Q: The starting design is a nanobody against arsenate reductase from Francisellaceae.

Target: MIKVFGINNCTSVRNTLKFFEEKDKKVEYVNLRQEKPTWQEMQKIKQIGHFETIDLFNSNGKLFAEMGLKDRFDSLSEEEAFKLLVTDALLFKRPLVVDGNYARTGWNKKEYEEKWG

Nanobody: QVQLQESGGGLVQPGGSLRLSCAASGFTSNDLALSWVRQAPGEGREWVSSIIIVLDSTYYADSVKGRFTIARDNVKNTLYLLMDSLKSDDTAVYYCARVYSGSKDHTSWGQGTQVTVSS

Predicted complex (target, then binder):
Amino acid sequence: MIKVFGINNCTSVRNTLKFFEEKDKKVEYVNLRQEKPTWQEMQKIKQIGHFETIDLFNSNGKLFAEMGLKDRFDSLSEEEAFKLLVTDALLFKRPLVVDGNYARTGWNKKEYEEKWG
Amino acid sequence: QVQLQESGGGLVQPGGSLRLSCAASGFTSNDLALSWVRQAPGEGREWVSSIIIVLDSTYYADSVKGRFTIARDNVKNTLYLLMDSLKSDDTAVYYCARVYSGSKDHTSWGQGTQVTVSS
Repeated sequence: MIKVFGINNCTSVRNTLKFFEEKDKKVEYVNLRQEKPTWQEMQKIKQIGHFETIDLFNSNGKLFAEMGLKDRFDSLSEEEAFKLLVTDALLFKRPLVVDGNYARTGWNKKEYEEKWG
Repeated sequence: QVQLQESGGGLVQPGGSLRLSCAASGFTSNDLALSWVRQAPGEGREWVSSIIIVLDSTYYADSVKGRFTIARDNVKNTLYLLMDSLKSDDTAVYYCARVYSGSKDHTSWGQGTQVTVSS
């Protein structure tokens, strides 16, 4: 089961969902405006994807910058970063895709074809 | 809909102190961060300091760390910036900003207060 975390009005998320639909892959879509991962789920996803904590954040986004995080992210513990991440869907790097022991962020057609094509 | 009004700016000598205030019409549970941002003449905006609400923590730009203190008073709905050991490089218009959850336009800004550090 492929799990995709995103928001409805994100082009990368729409591209991801369309890609899996065209490949006849069953997808569980999680709308981050309605439901966010638990601490335990995020720790597992981080391990599966070999992510650094900042990889889970939309670090180039306006909200990240306006909260002052560009200067202070390295000072946050993992638990503090998680508390912050779940306060608003716009802080998440989107899409986040989890498929068994594989996870990735973002949309890249070539890389998706290599993994699932 | 939320209005922010800065005050407390002025002319001071290097090494001096100022206390900026930002009166708000009301803080809400949707607030994510309360911030001070400054803009020097001919330059872009520079983030100065924030309170991150969910972490109950304060953060400062390296250029002001140890000299500036951010605080808030939830009874008076007022955000403060206490500025000590002022330098000429601190000369700018200082804006307070309120970052909140749930919309594309997630930041409200005040009109600014001028701080001038000059001998």

How does it sit?

A: All structures and binding outcomes here are computed rather than measured, and numbering is sequential along each chain, with no antibody scheme. The binder's L32 and A33 in CDR1 and I52 in CDR2 gather around target M67. Binder V54 and L55 lie against the target helix bearing E80, K83, L84 and T87, while binder W47 and Y59 meet target R72. In CDR3, S101 and G102 hydrogen-bond to target D88, and V99, H106 and T107 contact target E66.

Q: Does S101->A leave binding unchanged?

A: No, predicted binding falls sharply. Alanine lacks the hydroxyl that bonds to target D88, which may explain the loss, though the mutant cannot be placed reliably on the target.

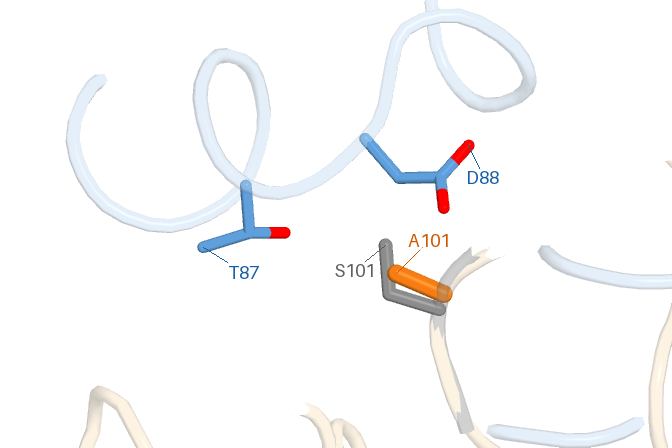
S101->A near target T87 and D88, with the old side chain gray, the new one orange and target residues blue. Only one of the repeated predictions is pictured each time, with dashes for its possible hydrogen bonds; the text follows the consensus of the predictions, so the two can differ.

Q: Would one expect V99->F to bind less well than the parent sequence?

A: Yes, much weaker binding is expected. Valine rests against target E66, whereas the mutant has no dependable pose. The ring may be too bulky for that space.

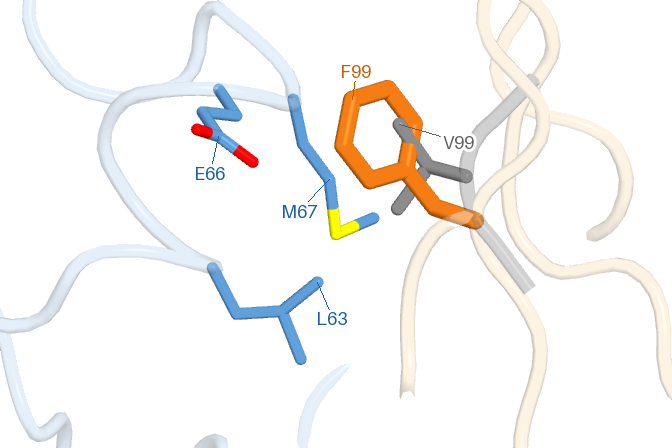
V99->F with target L63, E66 and M67.

Q: Could G102->V boost affinity?

A: No, it greatly reduces predicted binding. Glycine's backbone bonds to target D88, and a branched side chain could distort that part of the loop. How the mutant sits is uncertain.

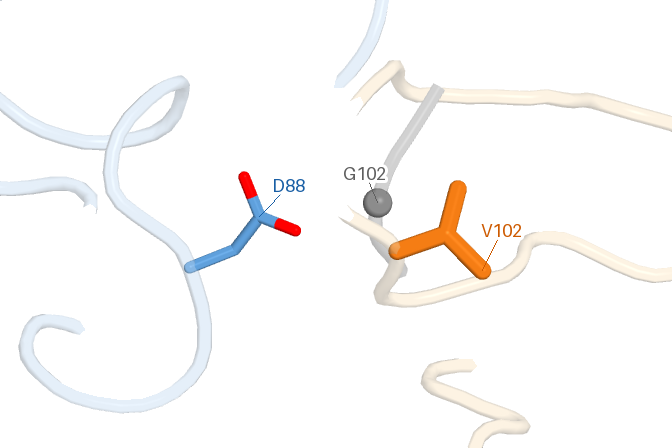
G102->V with target D88.

Q: Is S101->P harmful or helpful to the complex?

A: Harmful, by prediction. Proline only grazes target T87 and D88, and the hydrogen bond is gone. Alanine also lacks the hydroxyl, so both results suggest that this bond matters.

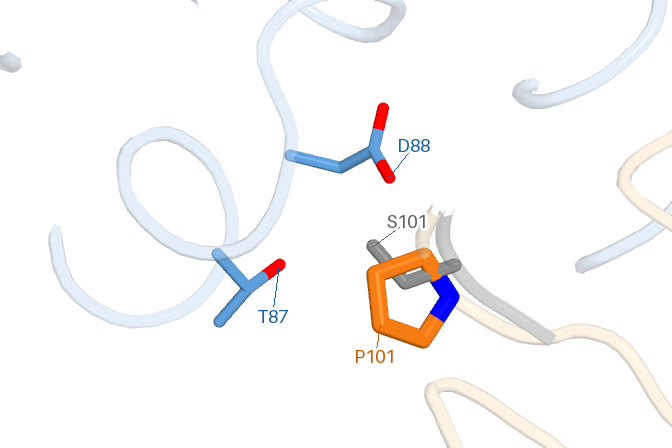
S101->P with target T87 and D88.

Q: What is predicted for complex formation with S103->D?

A: It is predicted to be about unaffected. This CDR3 serine brushes target L90, while aspartate forms a salt bridge with target R33. The charge pair brings no evident benefit, so the starting design remains the parent sequence.

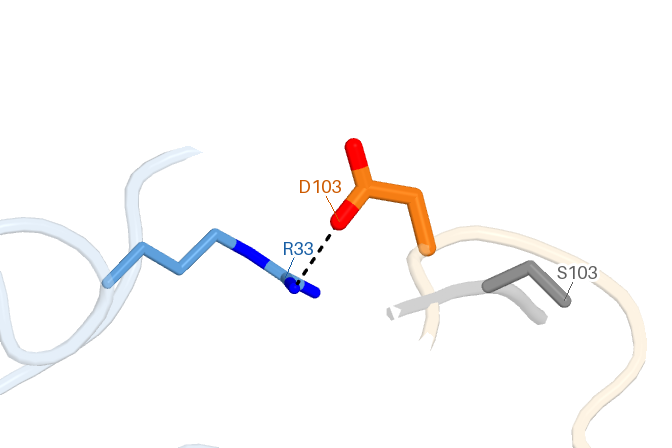
S103->D with target R33.

Q: Does binding stay the same with I52->N?

A: No, computed binding drops steeply. Isoleucine lies against target M67, and polar asparagine is probably a poor partner for that greasy side chain. No trustworthy pose emerges for the mutant.

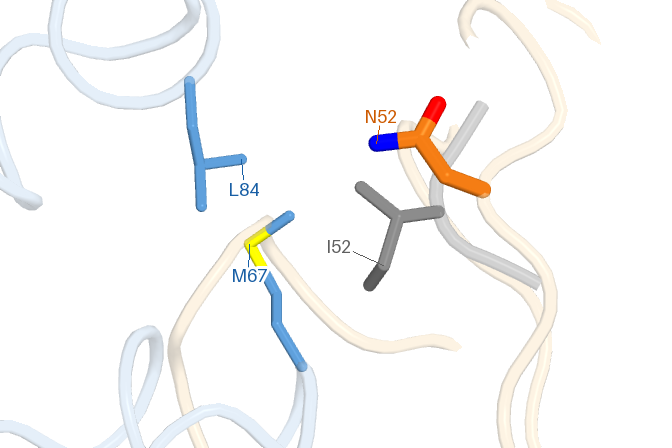
I52->N, with the mutant laid onto the earlier design's pose, beside target M67 and L84.

Q: Would one anticipate weaker binding from T107->Y?

A: Yes, weaker binding is predicted. Threonine hydrogen-bonds to target E66. Tyrosine carries its hydroxyl much farther out, perhaps too far to keep that bond, but the mutant's placement is unresolved.

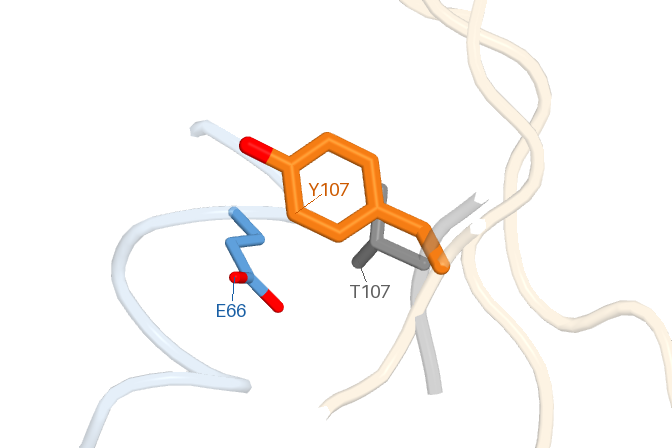
T107->Y with target E66.

Q: Could I52->W strengthen the binder's hold?

A: Yes, predicted binding improves, and this mutant becomes the parent sequence. Where isoleucine simply touched target M67, tryptophan hydrogen-bonds to that residue's backbone and reaches target L69, R72 and L76. A broad ring with an NH donor seems to suit this largely nonpolar patch. Elsewhere, binder W47 gains packing and a backbone hydrogen bond at target E66, while binder Y59 leaves target L76 and binder H106 leaves target K62.

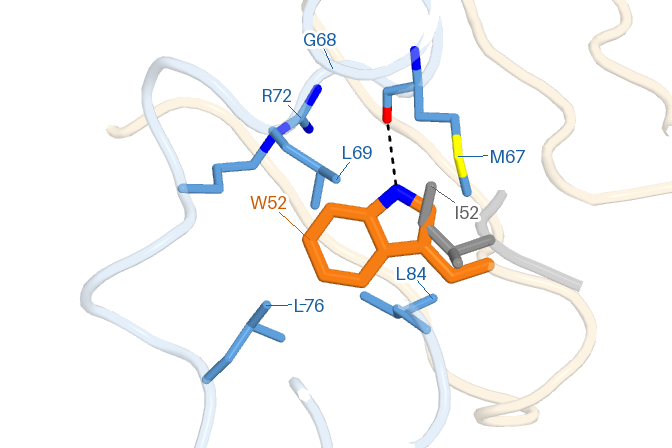
I52->W with target M67, G68, L69, R72, L76 and L84.

Q: Does D105->F help or harm the complex?

A: Neither; it is modelled as roughly neutral and is not kept. This CDR3 aspartate has no stable contact, while phenylalanine lies against target K62, L63 and L90. Losses may offset that gain: binder W47 gives up its bond to target E66, and binder H106 parts from target L63.

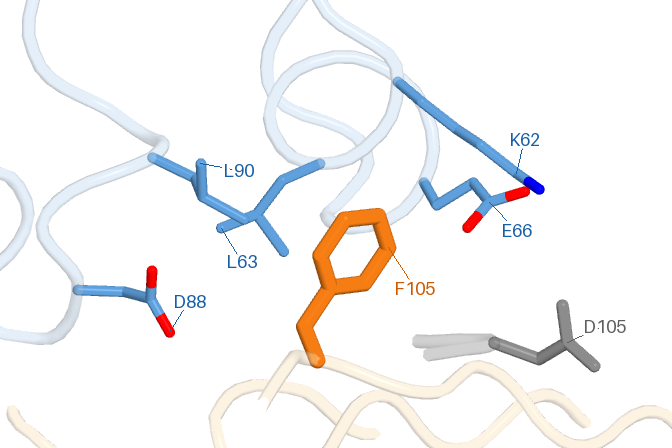
D105->F, with the old binder laid onto the new pose, beside target K62, L63, E66, D88 and L90.

Q: How should V54->Y affect complex formation?

A: Formation is predicted to be strongly disfavoured. Valine sits against target L84 and T87, where the helix may leave too little room for tyrosine. The mutant lacks a reliable pose to confirm that.

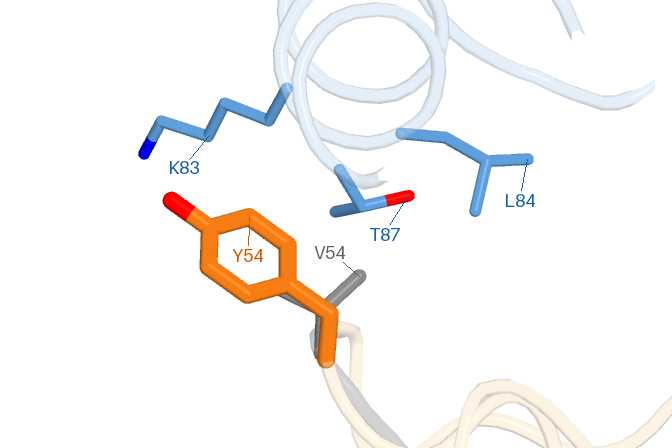
V54->Y with target K83, L84 and T87.

Q: Does A33->L leave binding unchanged?

A: No, predicted binding goes up, and L33 joins W52 in the parent sequence. Alanine had ceased to make steady contact in the W52 design. The longer leucine reaches target M67, plausibly adding hydrophobic burial. The gain comes even though binder W47 loses its contacts with target E66 and G68.

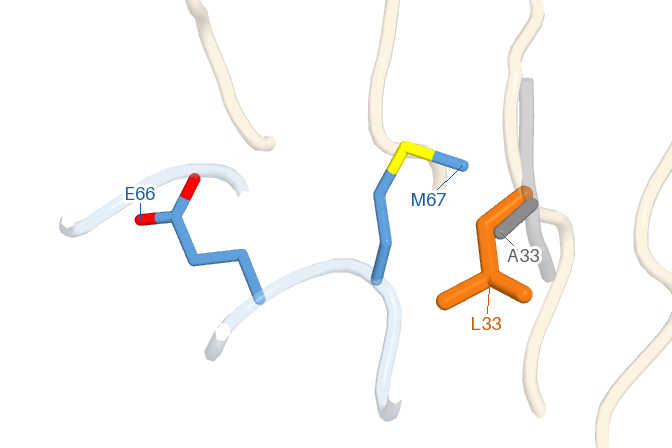
A33->L with target E66 and M67.

Q: Would one expect W52->A to bind less well than the parent sequence?

A: Yes, far weaker binding is expected. Tryptophan bonds to the backbone of target M67 and contacts target L69, R72, L76 and L84. Alanine keeps none of this, and binder V54 also loses target L84, suggesting that the large ring anchors CDR2.

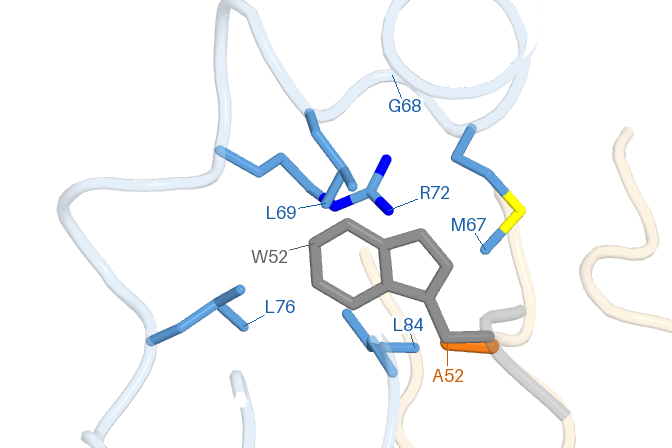
W52->A with target M67, G68, L69, R72, L76 and L84.

Q: Could D105->T boost affinity?

A: No, predicted binding stays level. Threonine touches target L63 where aspartate had no lasting partner. As with phenylalanine, extra contact here yields no clear advantage.

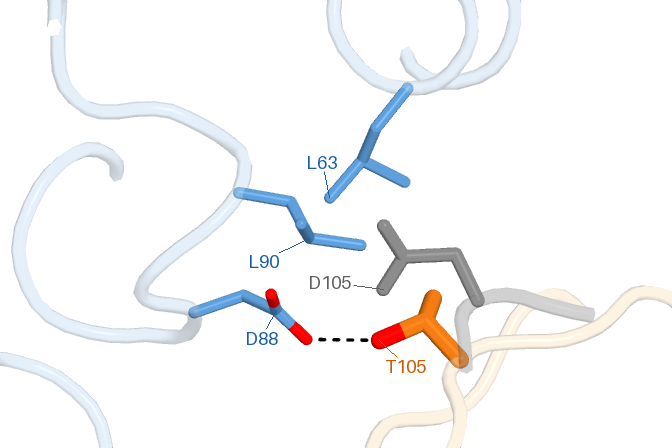
D105->T with target L63, D88 and L90.

Q: Is S103->N harmful or helpful?

A: Neither; the prediction is roughly neutral, and the parent sequence stands. Serine has no regular partner, while asparagine hydrogen-bonds to target R33. That bond may do little more than replace bonds to water.

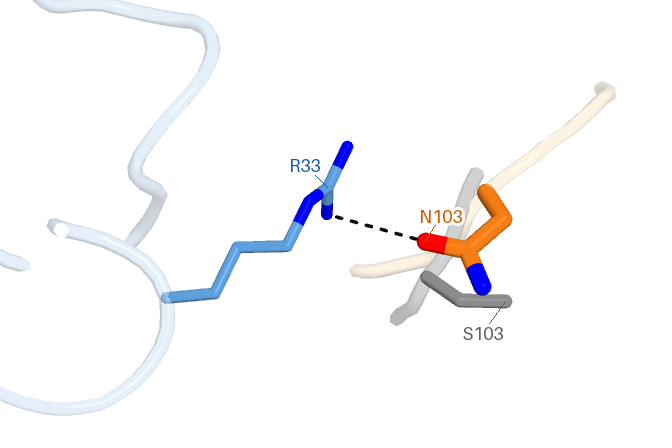
S103->N with target R33.

Q: What is the prediction for complex formation with Y59->F?

A: Formation is predicted to be favoured, and F59 enters the parent sequence. Both rings rest against target R72 from CDR2, and they differ only by a hydroxyl. The contacts do not explain the gain.

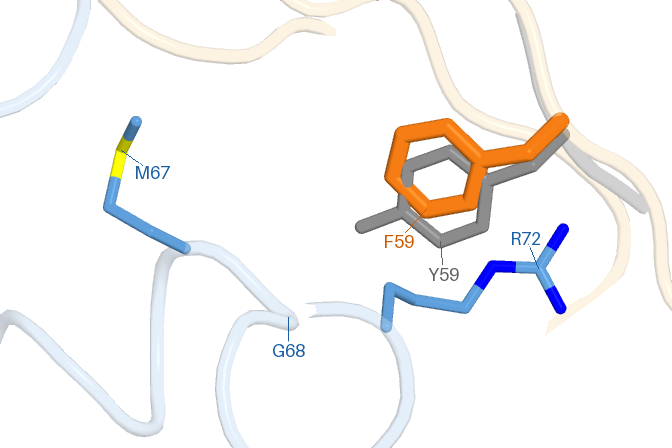
Y59->F with target M67, G68 and R72.

Q: Does S103->A leave binding unchanged?

A: Yes, computed binding is about the same, and serine stays. Neither side chain engages the target consistently, so there appears to be little to lose.

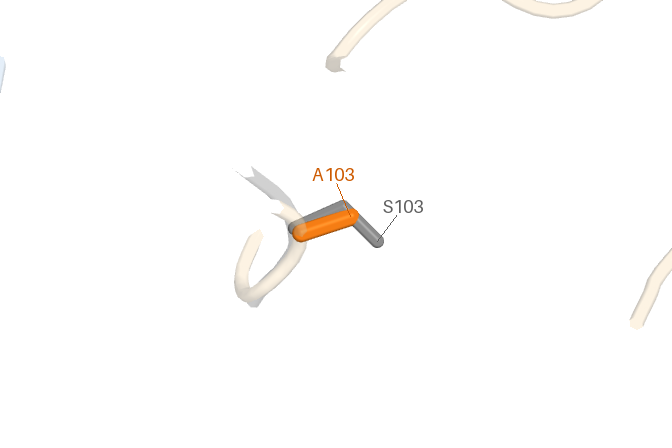
S103->A, with no target residue close enough to be drawn.

Q: Would one anticipate weaker binding from D105->F in the current parent sequence?

A: No, comparable binding is predicted, and it is not kept. Aspartate just skims target K62, whereas phenylalanine contacts target K62, L63, E66 and L90. The backbones of binder Y60 and S103 gain hydrogen bonds to target R72 and R33, respectively. Binder T107 gains one to target E66, which binder V99 no longer touches. Why these additions bring no net gain is unclear.

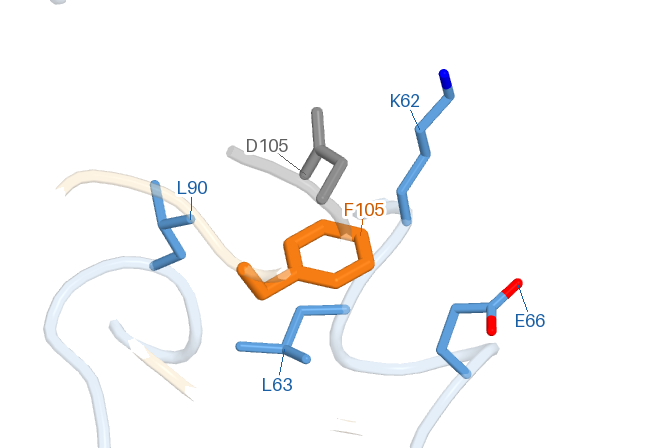
D105->F, with the old binder laid onto the new pose, beside target K62, L63, E66 and L90.

Q: Which design comes out best overall?

A: The one carrying A33->L, I52->W and Y59->F. It is predicted to bind far better than the start, with a confidently modelled interface.

Its sequence is: QVQLQESGGGLVQPGGSLRLSCAASGFTSNDLLLSWVRQAPGEGREWVSSIWIVLDSTFYADSVKGRFTIARDNVKNTLYLLMDSLKSDDTAVYYCARVYSGSKDHTSWGQGTQVTVSS

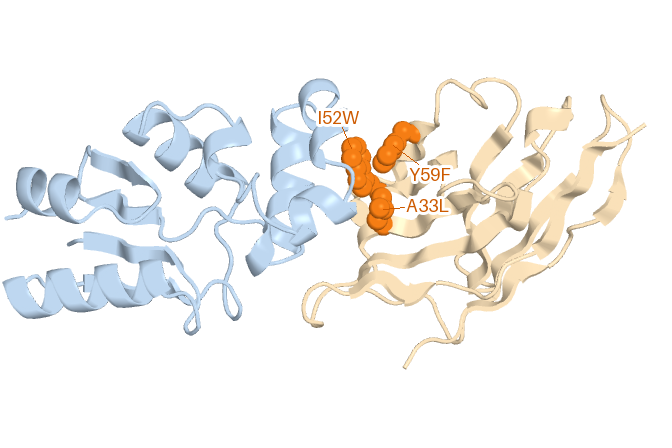
The whole final complex, with the target pale blue, the binder pale orange and side chains that differ from the start as orange spheres.

Q: What does this target want from a binder?

A: The predictions favour hydrophobic coverage of its helical face. Binder L32 and L33 cover target M67, and tryptophan at binder position 52 bonds to that residue's backbone while spanning target L69, R72, L76 and L84. Binder W47 and F59 present aromatic rings to target R72, with phenylalanine preferred over tyrosine at 59. The aliphatic V54 and L55 of the binder line the target helix from E80 to T87.

In CDR3, they favour compact residues: valine at 99 against target E66, serine at 101 bonding to target D88, and glycine at 102. They argue against alanine or asparagine at binder position 52, the aromatic replacements tried at 54, 99 and 107, losing the hydroxyl at 101, and valine at 102. Binder positions 103 and 105 tolerate varied side chains, but new contacts there bring no clear predicted gain.